# Interface edits in a minibinder against a thermonuclease family protein

The binder covers an exposed strand edge on its target, a thermonuclease family protein from Rhodobacterales. Polar side chains line one end of this surface, and valines and leucines form a hydrophobic patch at the other.

Target sequence: MLPVLCIIASSGKLAANQTQVLGIVSHVRDVDTVELGGVAVRLNGIDGPELSERIGQEAKLFMAELVLNREVVCNLTGERSHDRLIGICYLNEEDIGAIAIRNGFALDCRRYSGGRYVGLETGAAIASIERASYC

Starting binder, 90 residues: MSIEEELRDSIALVRRFIAENFPDVPPDAEIELLYVKRSPDGREATYLFRTETRSGEELFFALRRLGRIIIIRELTEEQMLEEYLRLRSQ

In silico complex, binder last:
Amino acid sequence: MLPVLCIIASSGKLAANQTQVLGIVSHVRDVDTVELGGVAVRLNGIDGPELSERIGQEAKLFMAELVLNREVVCNLTGERSHDRLIGICYLNEEDIGAIAIRNGFALDCRRYSGGRYVGLETGAAIASIERASYC
Amino acid sequence: MSIEEELRDSIALVRRFIAENFPDVPPDAEIELLYVKRSPDGREATYLFRTETRSGEELFFALRRLGRIIIIRELTEEQMLEEYLRLRSQ
């Protein structure tokens, strides 16, 4: 790796591109995926229970009650998953993924979060939600 | 919203995005409009903006309005030129 880019990297502009999407939440697919005007955003670093499970349906309802028809701001990571953007989304400056985990509806996905939410996990969620193998 | 109101709103949104993510840009830095392309039906628009850091480094941004959704993306200079050419060719 040539060191020229490292010499320049002392500025405040280190990341290649930062992208923000904002809009009214029009739909909640599940606890970890929200739509802003039809644009799907997967919440980075959290893993919710499957919709085929009762707790997955309850988690989806929780997120819908939290954010549906409200303005959300999402800072995107730059990764994509088929039809979804990936980001961290905020309602009134509060991370909605963190809210879901704190309330027992999702777990931290350490591979993608670096452990960002592990301290927020509830004992009940740890006992009842199966961690995905890729987390 | 009028064209003038839309531009004012777009500048305000970009200024907030800059304040949150680019601490080396003064809060009162000029945000220069480089180009705007509006769709024929007026429902979509792309704004290209430029500003400078305290050290004089240039930063570029695209703000896209897609109905009720707004997308703000920081661009490298090369990406800004590519986007400008793409918009001009429409």

The binder's fourth strand pairs with that edge, with backbone hydrogen bonds joining binder Ile70, Ile72 and Glu74 to target Leu22, Gln20 and Gln18, respectively. Binder Ile69 and Ile71 meet the hydrophobic patch, while the first helix lies over target Gln18 and Gln20.

All structures are computer models, and the effects on binding are predicted from them rather than measured. Each variant is made from, and compared with, the working design, meaning the best binder up to that point.

## 1. Ile72 to Glu

If Ile72 to Glu is engineered into this binder, the target is predicted to find it a far looser partner. Ile72 pairs through its backbone with target Gln20, whereas the variant cannot be placed reliably on the target. Glutamate has the same backbone groups, so the likely cause is that a charge replacing a branched hydrophobic side chain unsettles the strand. Ile72 stays.

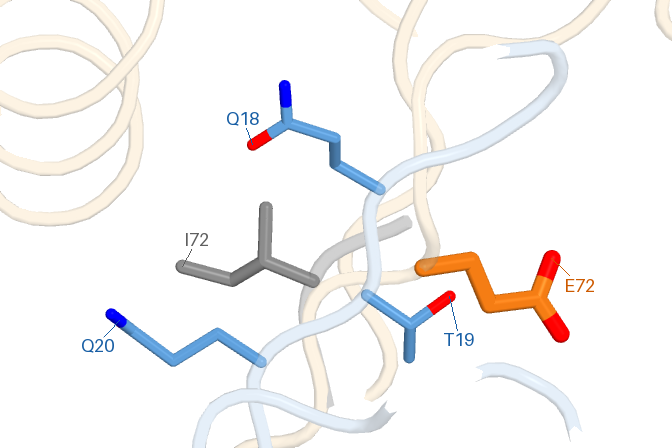
Ile72 to Glu overlaid on the earlier pose near target Gln18, Thr19 and Gln20, with the old side chain gray, the new one orange and target residues blue. These views use one predicted model apiece and draw its polar contacts as dashes; the text counts only contacts that most of the models share.

## 2. Glu74 to Ser

For predicted binding to the target, Glu74 to Ser is beneficial. Glutamate forms a salt bridge with target Lys13 and a hydrogen bond with Asn17. Serine gives these up but keeps the strand pairing, hydrogen-bonds to the backbone of target Ala15 and Gln18, and rests against Ala16. Its short hydroxyl side chain probably suits this close approach to the main chain. Elsewhere, binder Phe22 gains contact with target Ala15, and binder Gln79 loses its bond to Asn17. Ser74 is carried forward.

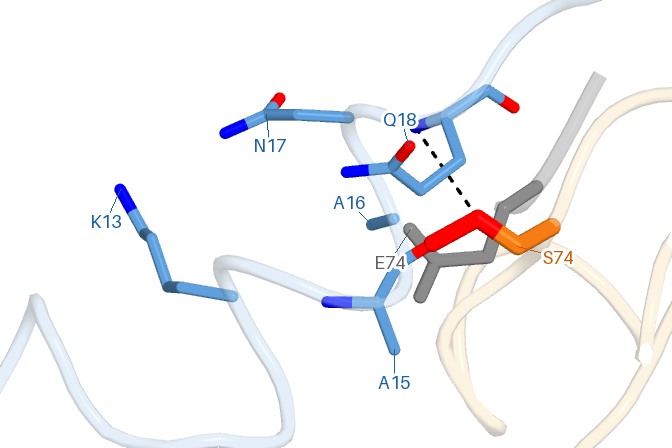
Glu74 to Ser, with target Lys13 and Ala15 through Gln18.

## 3. Glu20 to Gly, Phe22 to Gln and Arg68 to Glu

In the presence of Glu20 to Gly, Phe22 to Gln and Arg68 to Glu, modelled binding appears enhanced. Gly20 forfeits a hydrogen bond from the first helix to target Gln20. In the following loop, Gln22 keeps phenylalanine's contact with target Ala15 and adds hydrogen bonds to that residue's backbone and to Gln18. Binder position 68 only grazes target Leu22 through Ile24 in either form. The new amide bonds plausibly explain the gain, but no edit is tested alone. All three enter the working design.

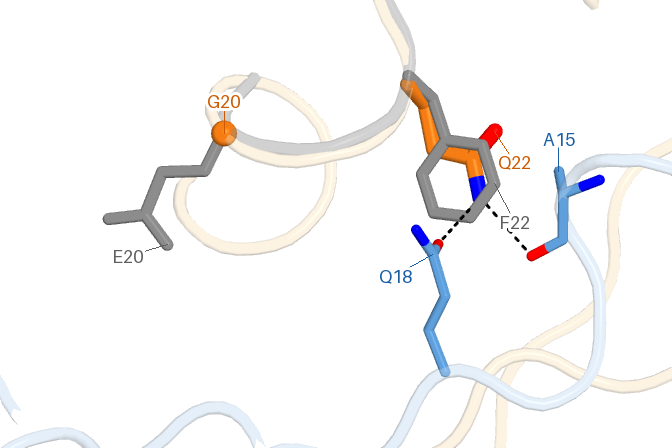
Phe22 to Gln and Glu20 to Gly near target Ala15 and Gln18, with the old binder overlaid on the new pose.

## 4. Met80 to Phe

Met80 to Phe is expected to leave the strength of the complex about unchanged. Neither side chain makes lasting contact with the target from this position in the second helix, so the aromatic ring apparently has nothing to engage. Met80 is retained.

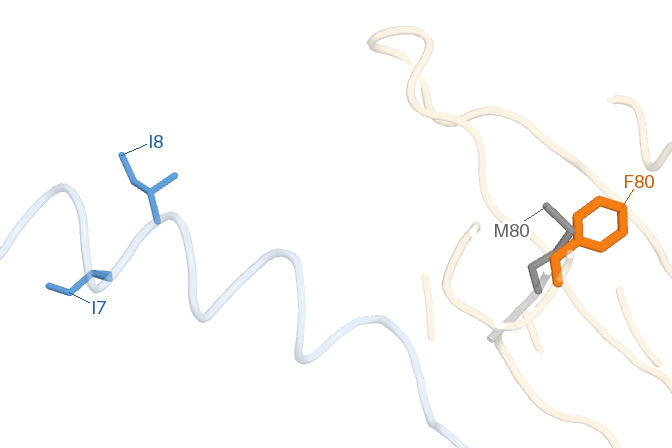
Met80 to Phe, with target Ile7 and Ile8.

## 5. Ser74 to Glu

If Ser74 to Glu is introduced, the binder is predicted to become a looser partner. This reversal removes serine's hydrogen bonds to the backbone of target Ala15, Asn17 and Gln18, along with its contact with Ala16. The binder shifts, and glutamate keeps only the strand pairing with Gln18, without recovering its earlier salt bridge. The result supports the value of a small hydroxyl side chain here, and Ser74 stays.

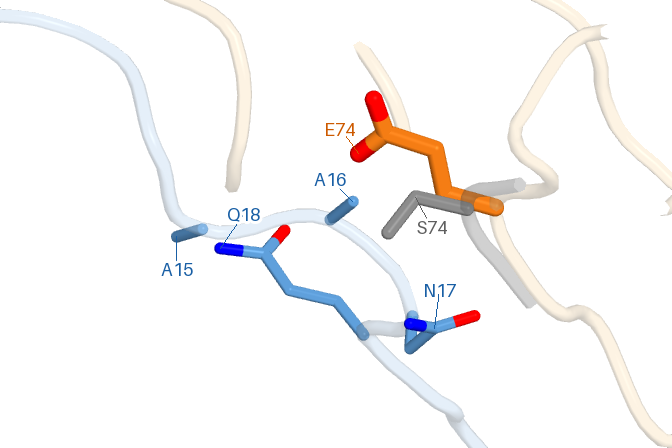
Ser74 to Glu, with target Ala15 through Gln18.

## 6. Asn21 to Thr

For computed binding, Asn21 to Thr is essentially inconsequential. Both small polar residues lie against target Gln18 from the first helix. Binder Leu59 gains contact with target Ala15, without evident benefit. The working design keeps Asn21.

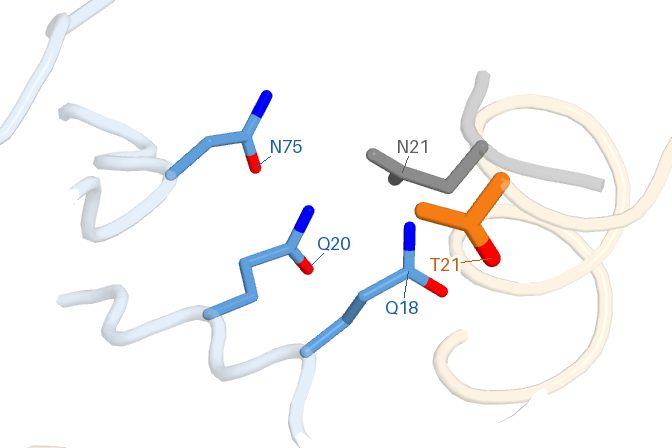
Asn21 to Thr, with target Gln18, Gln20 and Asn75.

## 7. Glu58 to Pro

In the presence of Glu58 to Pro, predicted binding appears enhanced. This position in the third strand has no persistent target contact before or after, so contacts do not explain the gain. Proline removes a charge and restricts the backbone, either of which might help indirectly. Pro58 is carried forward.

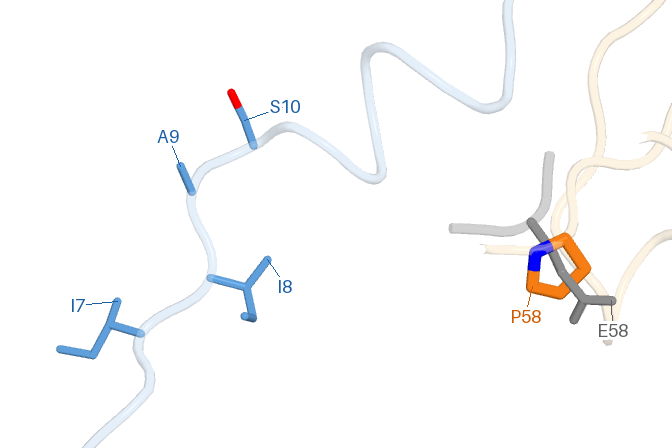
Glu58 to Pro, with target Ile7 through Ser10.

## 8. Asn21 to Leu

Asn21 to Leu is expected to leave the complex about as strong as before. Leucine touches target Gln18 as asparagine does, suggesting that this contact needs no polar group. Neighboring binder Gln22 loses its hydrogen bonds to target Ala15 and Gln18 at little apparent net cost. The edit is not adopted.

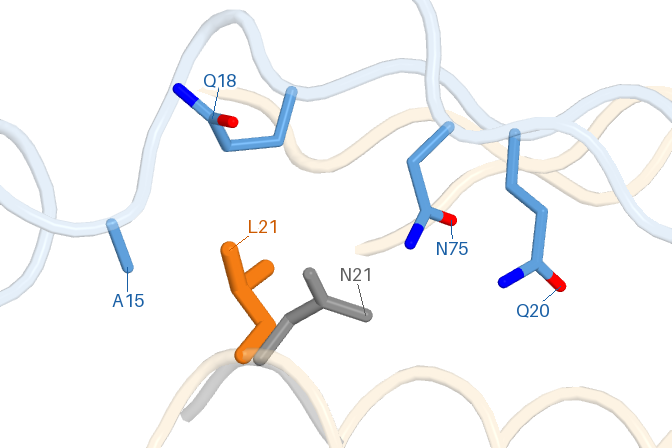
Asn21 to Leu, with target Ala15, Gln18, Gln20 and Asn75.

## 9. Ser74 to Met

If Ser74 to Met is built in, the target is expected to hold the binder more loosely. Methionine preserves backbone pairing with target Gln18 but loses serine's other contacts along Ala15 through Gln18. Binder Gln22 also loses its bond to Ala15. Like glutamate, methionine is longer than serine and lacks a hydroxyl, which suggests that simply being uncharged is not enough here. Ser74 remains.

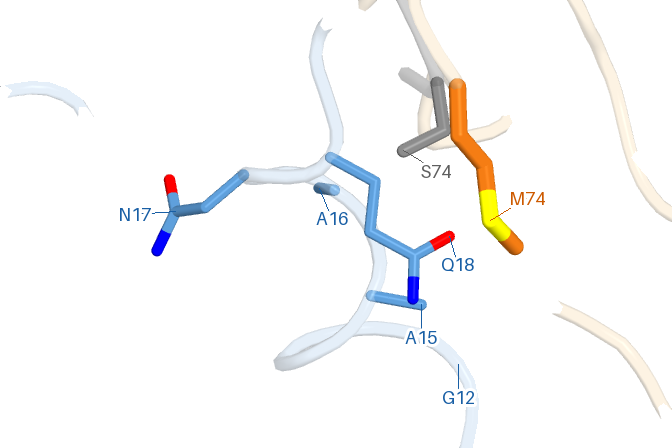
Ser74 to Met, with target Gly12 and Ala15 through Gln18.

## 10. Arg64 to Tyr

For modelled binding to the target, Arg64 to Tyr is beneficial. Neither residue engages the target consistently from this site in the third strand, leaving the gain unexplained by contacts. Tyrosine is generally well suited to strands and may support the binder's own sheet. Tyr64 joins the working design.

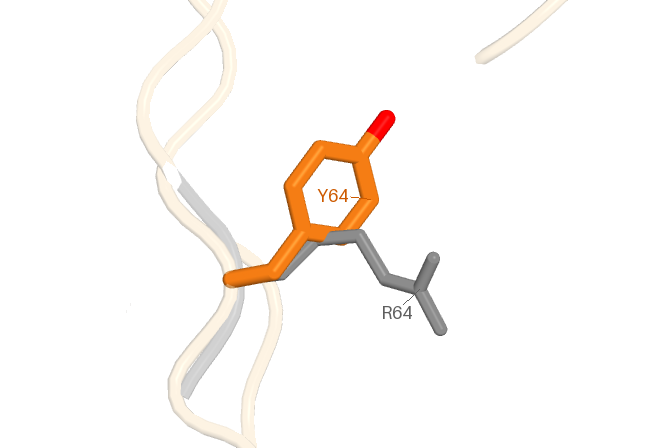
Arg64 to Tyr, with no target residue near enough to be drawn.

## 11. Arg73 to Met

In the presence of Arg73 to Met, computed binding appears largely unaffected. Arginine, in the pairing strand, rests against target Thr19, and methionine also reaches Ile8, Lys13 and Asn17. Binder Tyr64 and Leu66 gain contact with target Val4, and Tyr64 with Ile8. However, binder Gln22 and Ser74 lose their bonds to target Ala15, and Ser74 parts from Ala16. These gains and losses may cancel. Arg73 is kept.

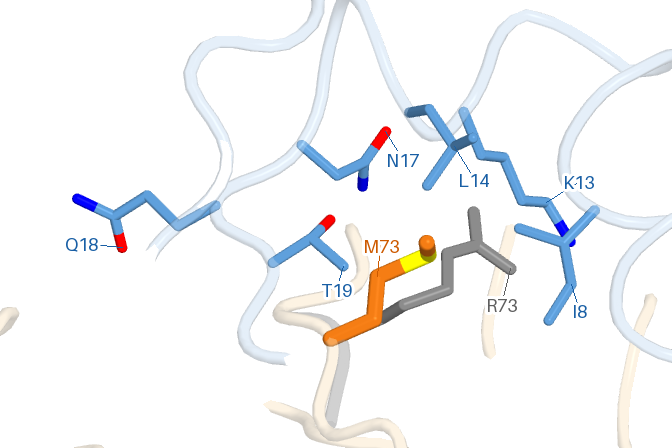
Arg73 to Met near target Ile8, Lys13, Asn17 and Thr19, with the old binder overlaid on the new pose.

## 12. Glu68 to Gln

Glu68 to Gln is expected to make little difference to the strength of the complex. In the working design this loop residue now sits against target Gly37, and the similarly shaped glutamine does likewise. The negative charge therefore seems dispensable, although Glu68 stays.

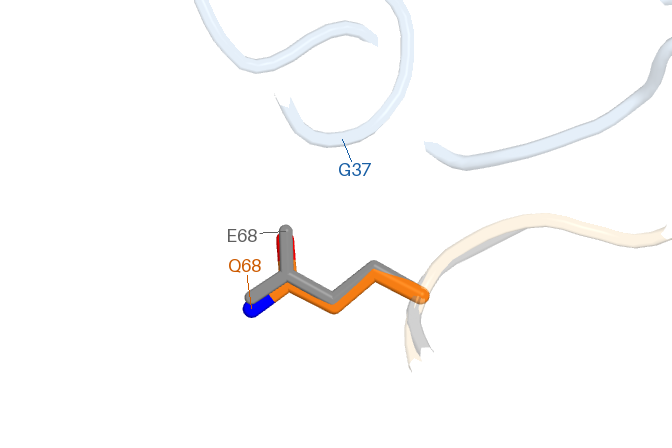
Glu68 to Gln, with target Gly37.

## 13. Asn21 to His

If Asn21 to His is introduced, the binder is predicted to remain about as tight a partner. Asparagine now only brushes target Gln18, Gln20 and Asn75. Histidine settles against Gln18 and adds a backbone hydrogen bond with it, but binder Ile69 loses contact with target Val21, possibly offsetting the gain. Asn21 is retained.

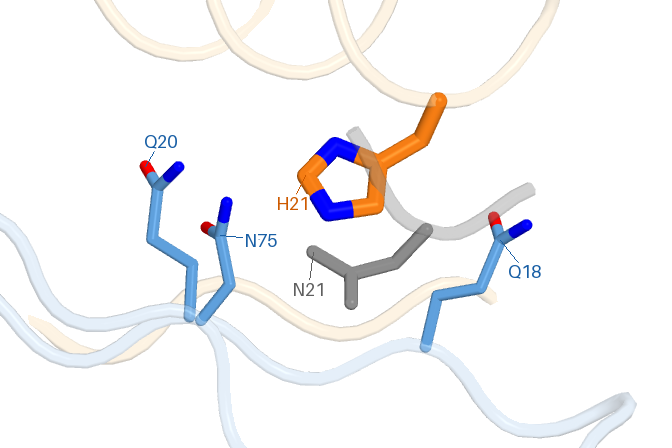
Asn21 to His, with target Gln18, Gln20 and Asn75.

## 14. Phe17 to His

For predicted binding, Phe17 to His is of little consequence. Phenylalanine in the first helix spans target Gln18 and Gln20, whereas the smaller, more polar ring meets only Gln20. Binder Gln22 loses its bond to target Gln18, and binder Leu59 gains contact with Ala15, which may compensate. Phe17 stays.

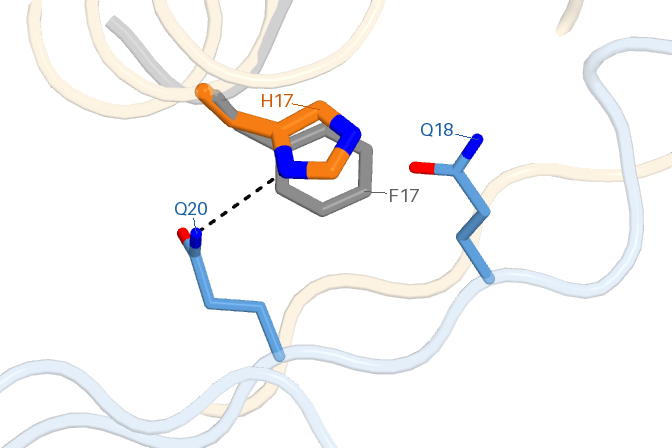
Phe17 to His near target Gln18 and Gln20, with the old binder overlaid on the new pose.

## 15. Leu59 to Val, Ile69 to Val and Ser74 to Phe

In the presence of Leu59 to Val, Ile69 to Val and Ser74 to Phe, modelled binding appears greatly diminished. Binder position 59 loses its faint contact with target Ala15, and position 69 moves from target Val21 and Leu36 to Gly37 and Val39. Phe74 touches and pairs with target Gln18 but lacks serine's other hydrogen bonds.

The whole binder shifts, gaining contacts with target Met1, Val4 and Ile7, while binder Phe17 leaves Gln18 and binder Gln22 loses its bonds to Ala15 and Gln18. Phe74 is a plausible contributor, given the other large residues tried there, but the effects cannot be separated. None of these edits is kept.

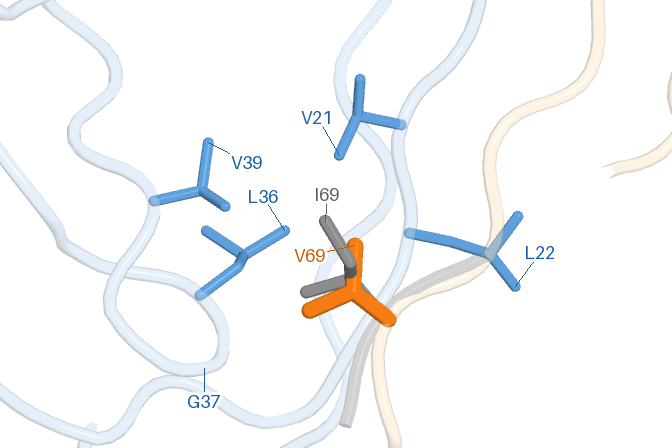
Ile69 to Val near target Val21, Leu36, Gly37 and Val39, with the old binder overlaid on the new pose.

## 16. Leu13 to Ala

Leu13 to Ala is expected to weaken the complex. Leucine in the first helix makes only glancing contact with target Leu22. Alanine loses this, and binder Glu68 separates from target Gly37. These modest changes may not be the whole explanation, since leucine could also brace the helix against the binder's sheet. Leu13 is retained.

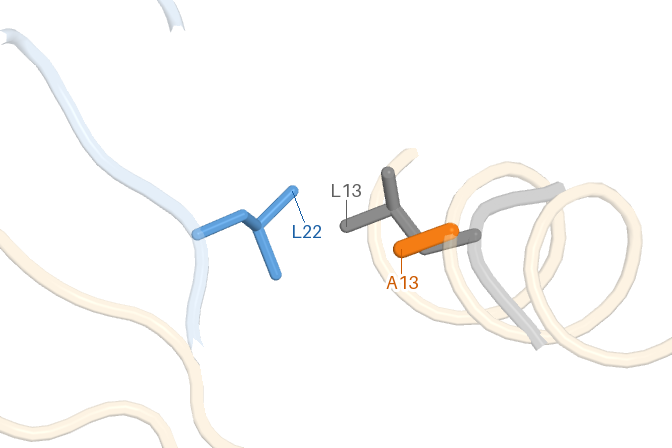
Leu13 to Ala, with target Leu22.

## The resulting design

The best design overall is variant 10, which is predicted to bind far better than the start and has a confidently modelled interface. It carries Glu20 to Gly, Phe22 to Gln, Glu58 to Pro, Arg64 to Tyr, Arg68 to Glu and Glu74 to Ser. The hydrogen bond from binder Gln79 to target Asn17 is present again.

Final sequence: MSIEEELRDSIALVRRFIAGNQPDVPPDAEIELLYVKRSPDGREATYLFRTETRSGEPLFFALYRLGEIIIIRSLTEEQMLEEYLRLRSQ

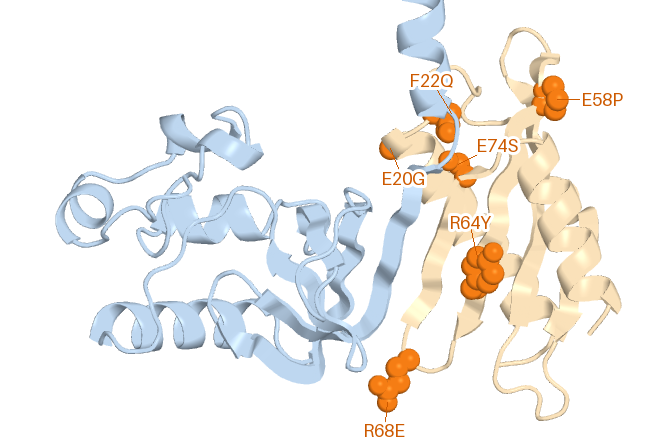
The final complex, with the target pale blue, the binder pale orange and side chains that differ from the start as orange spheres.

## What this target wants from a binder

The predictions favor a binder strand whose positions 70, 72 and 74 pair with the target backbone between Asn17 and Leu22. Hydrophobic side chains at binder positions 69 to 71 cover target Val21, Leu22 and Leu36, and isoleucine is strongly preferred to glutamate at 72. At position 74, the models favor a small serine that bonds to exposed target backbone, so longer side chains such as glutamate or methionine are best avoided.

Binder Gln22 adds hydrogen bonds to the same polar patch, although its separate contribution is uncertain. Binder positions 17, 21, 68, 73 and 80 tolerate the single edits tried, and extra contacts alone do not ensure tighter predicted binding. Away from the main contacts, the predictions favor Pro58, Tyr64 and leucine over alanine at position 13, possibly because they support the fold that presents the pairing strand.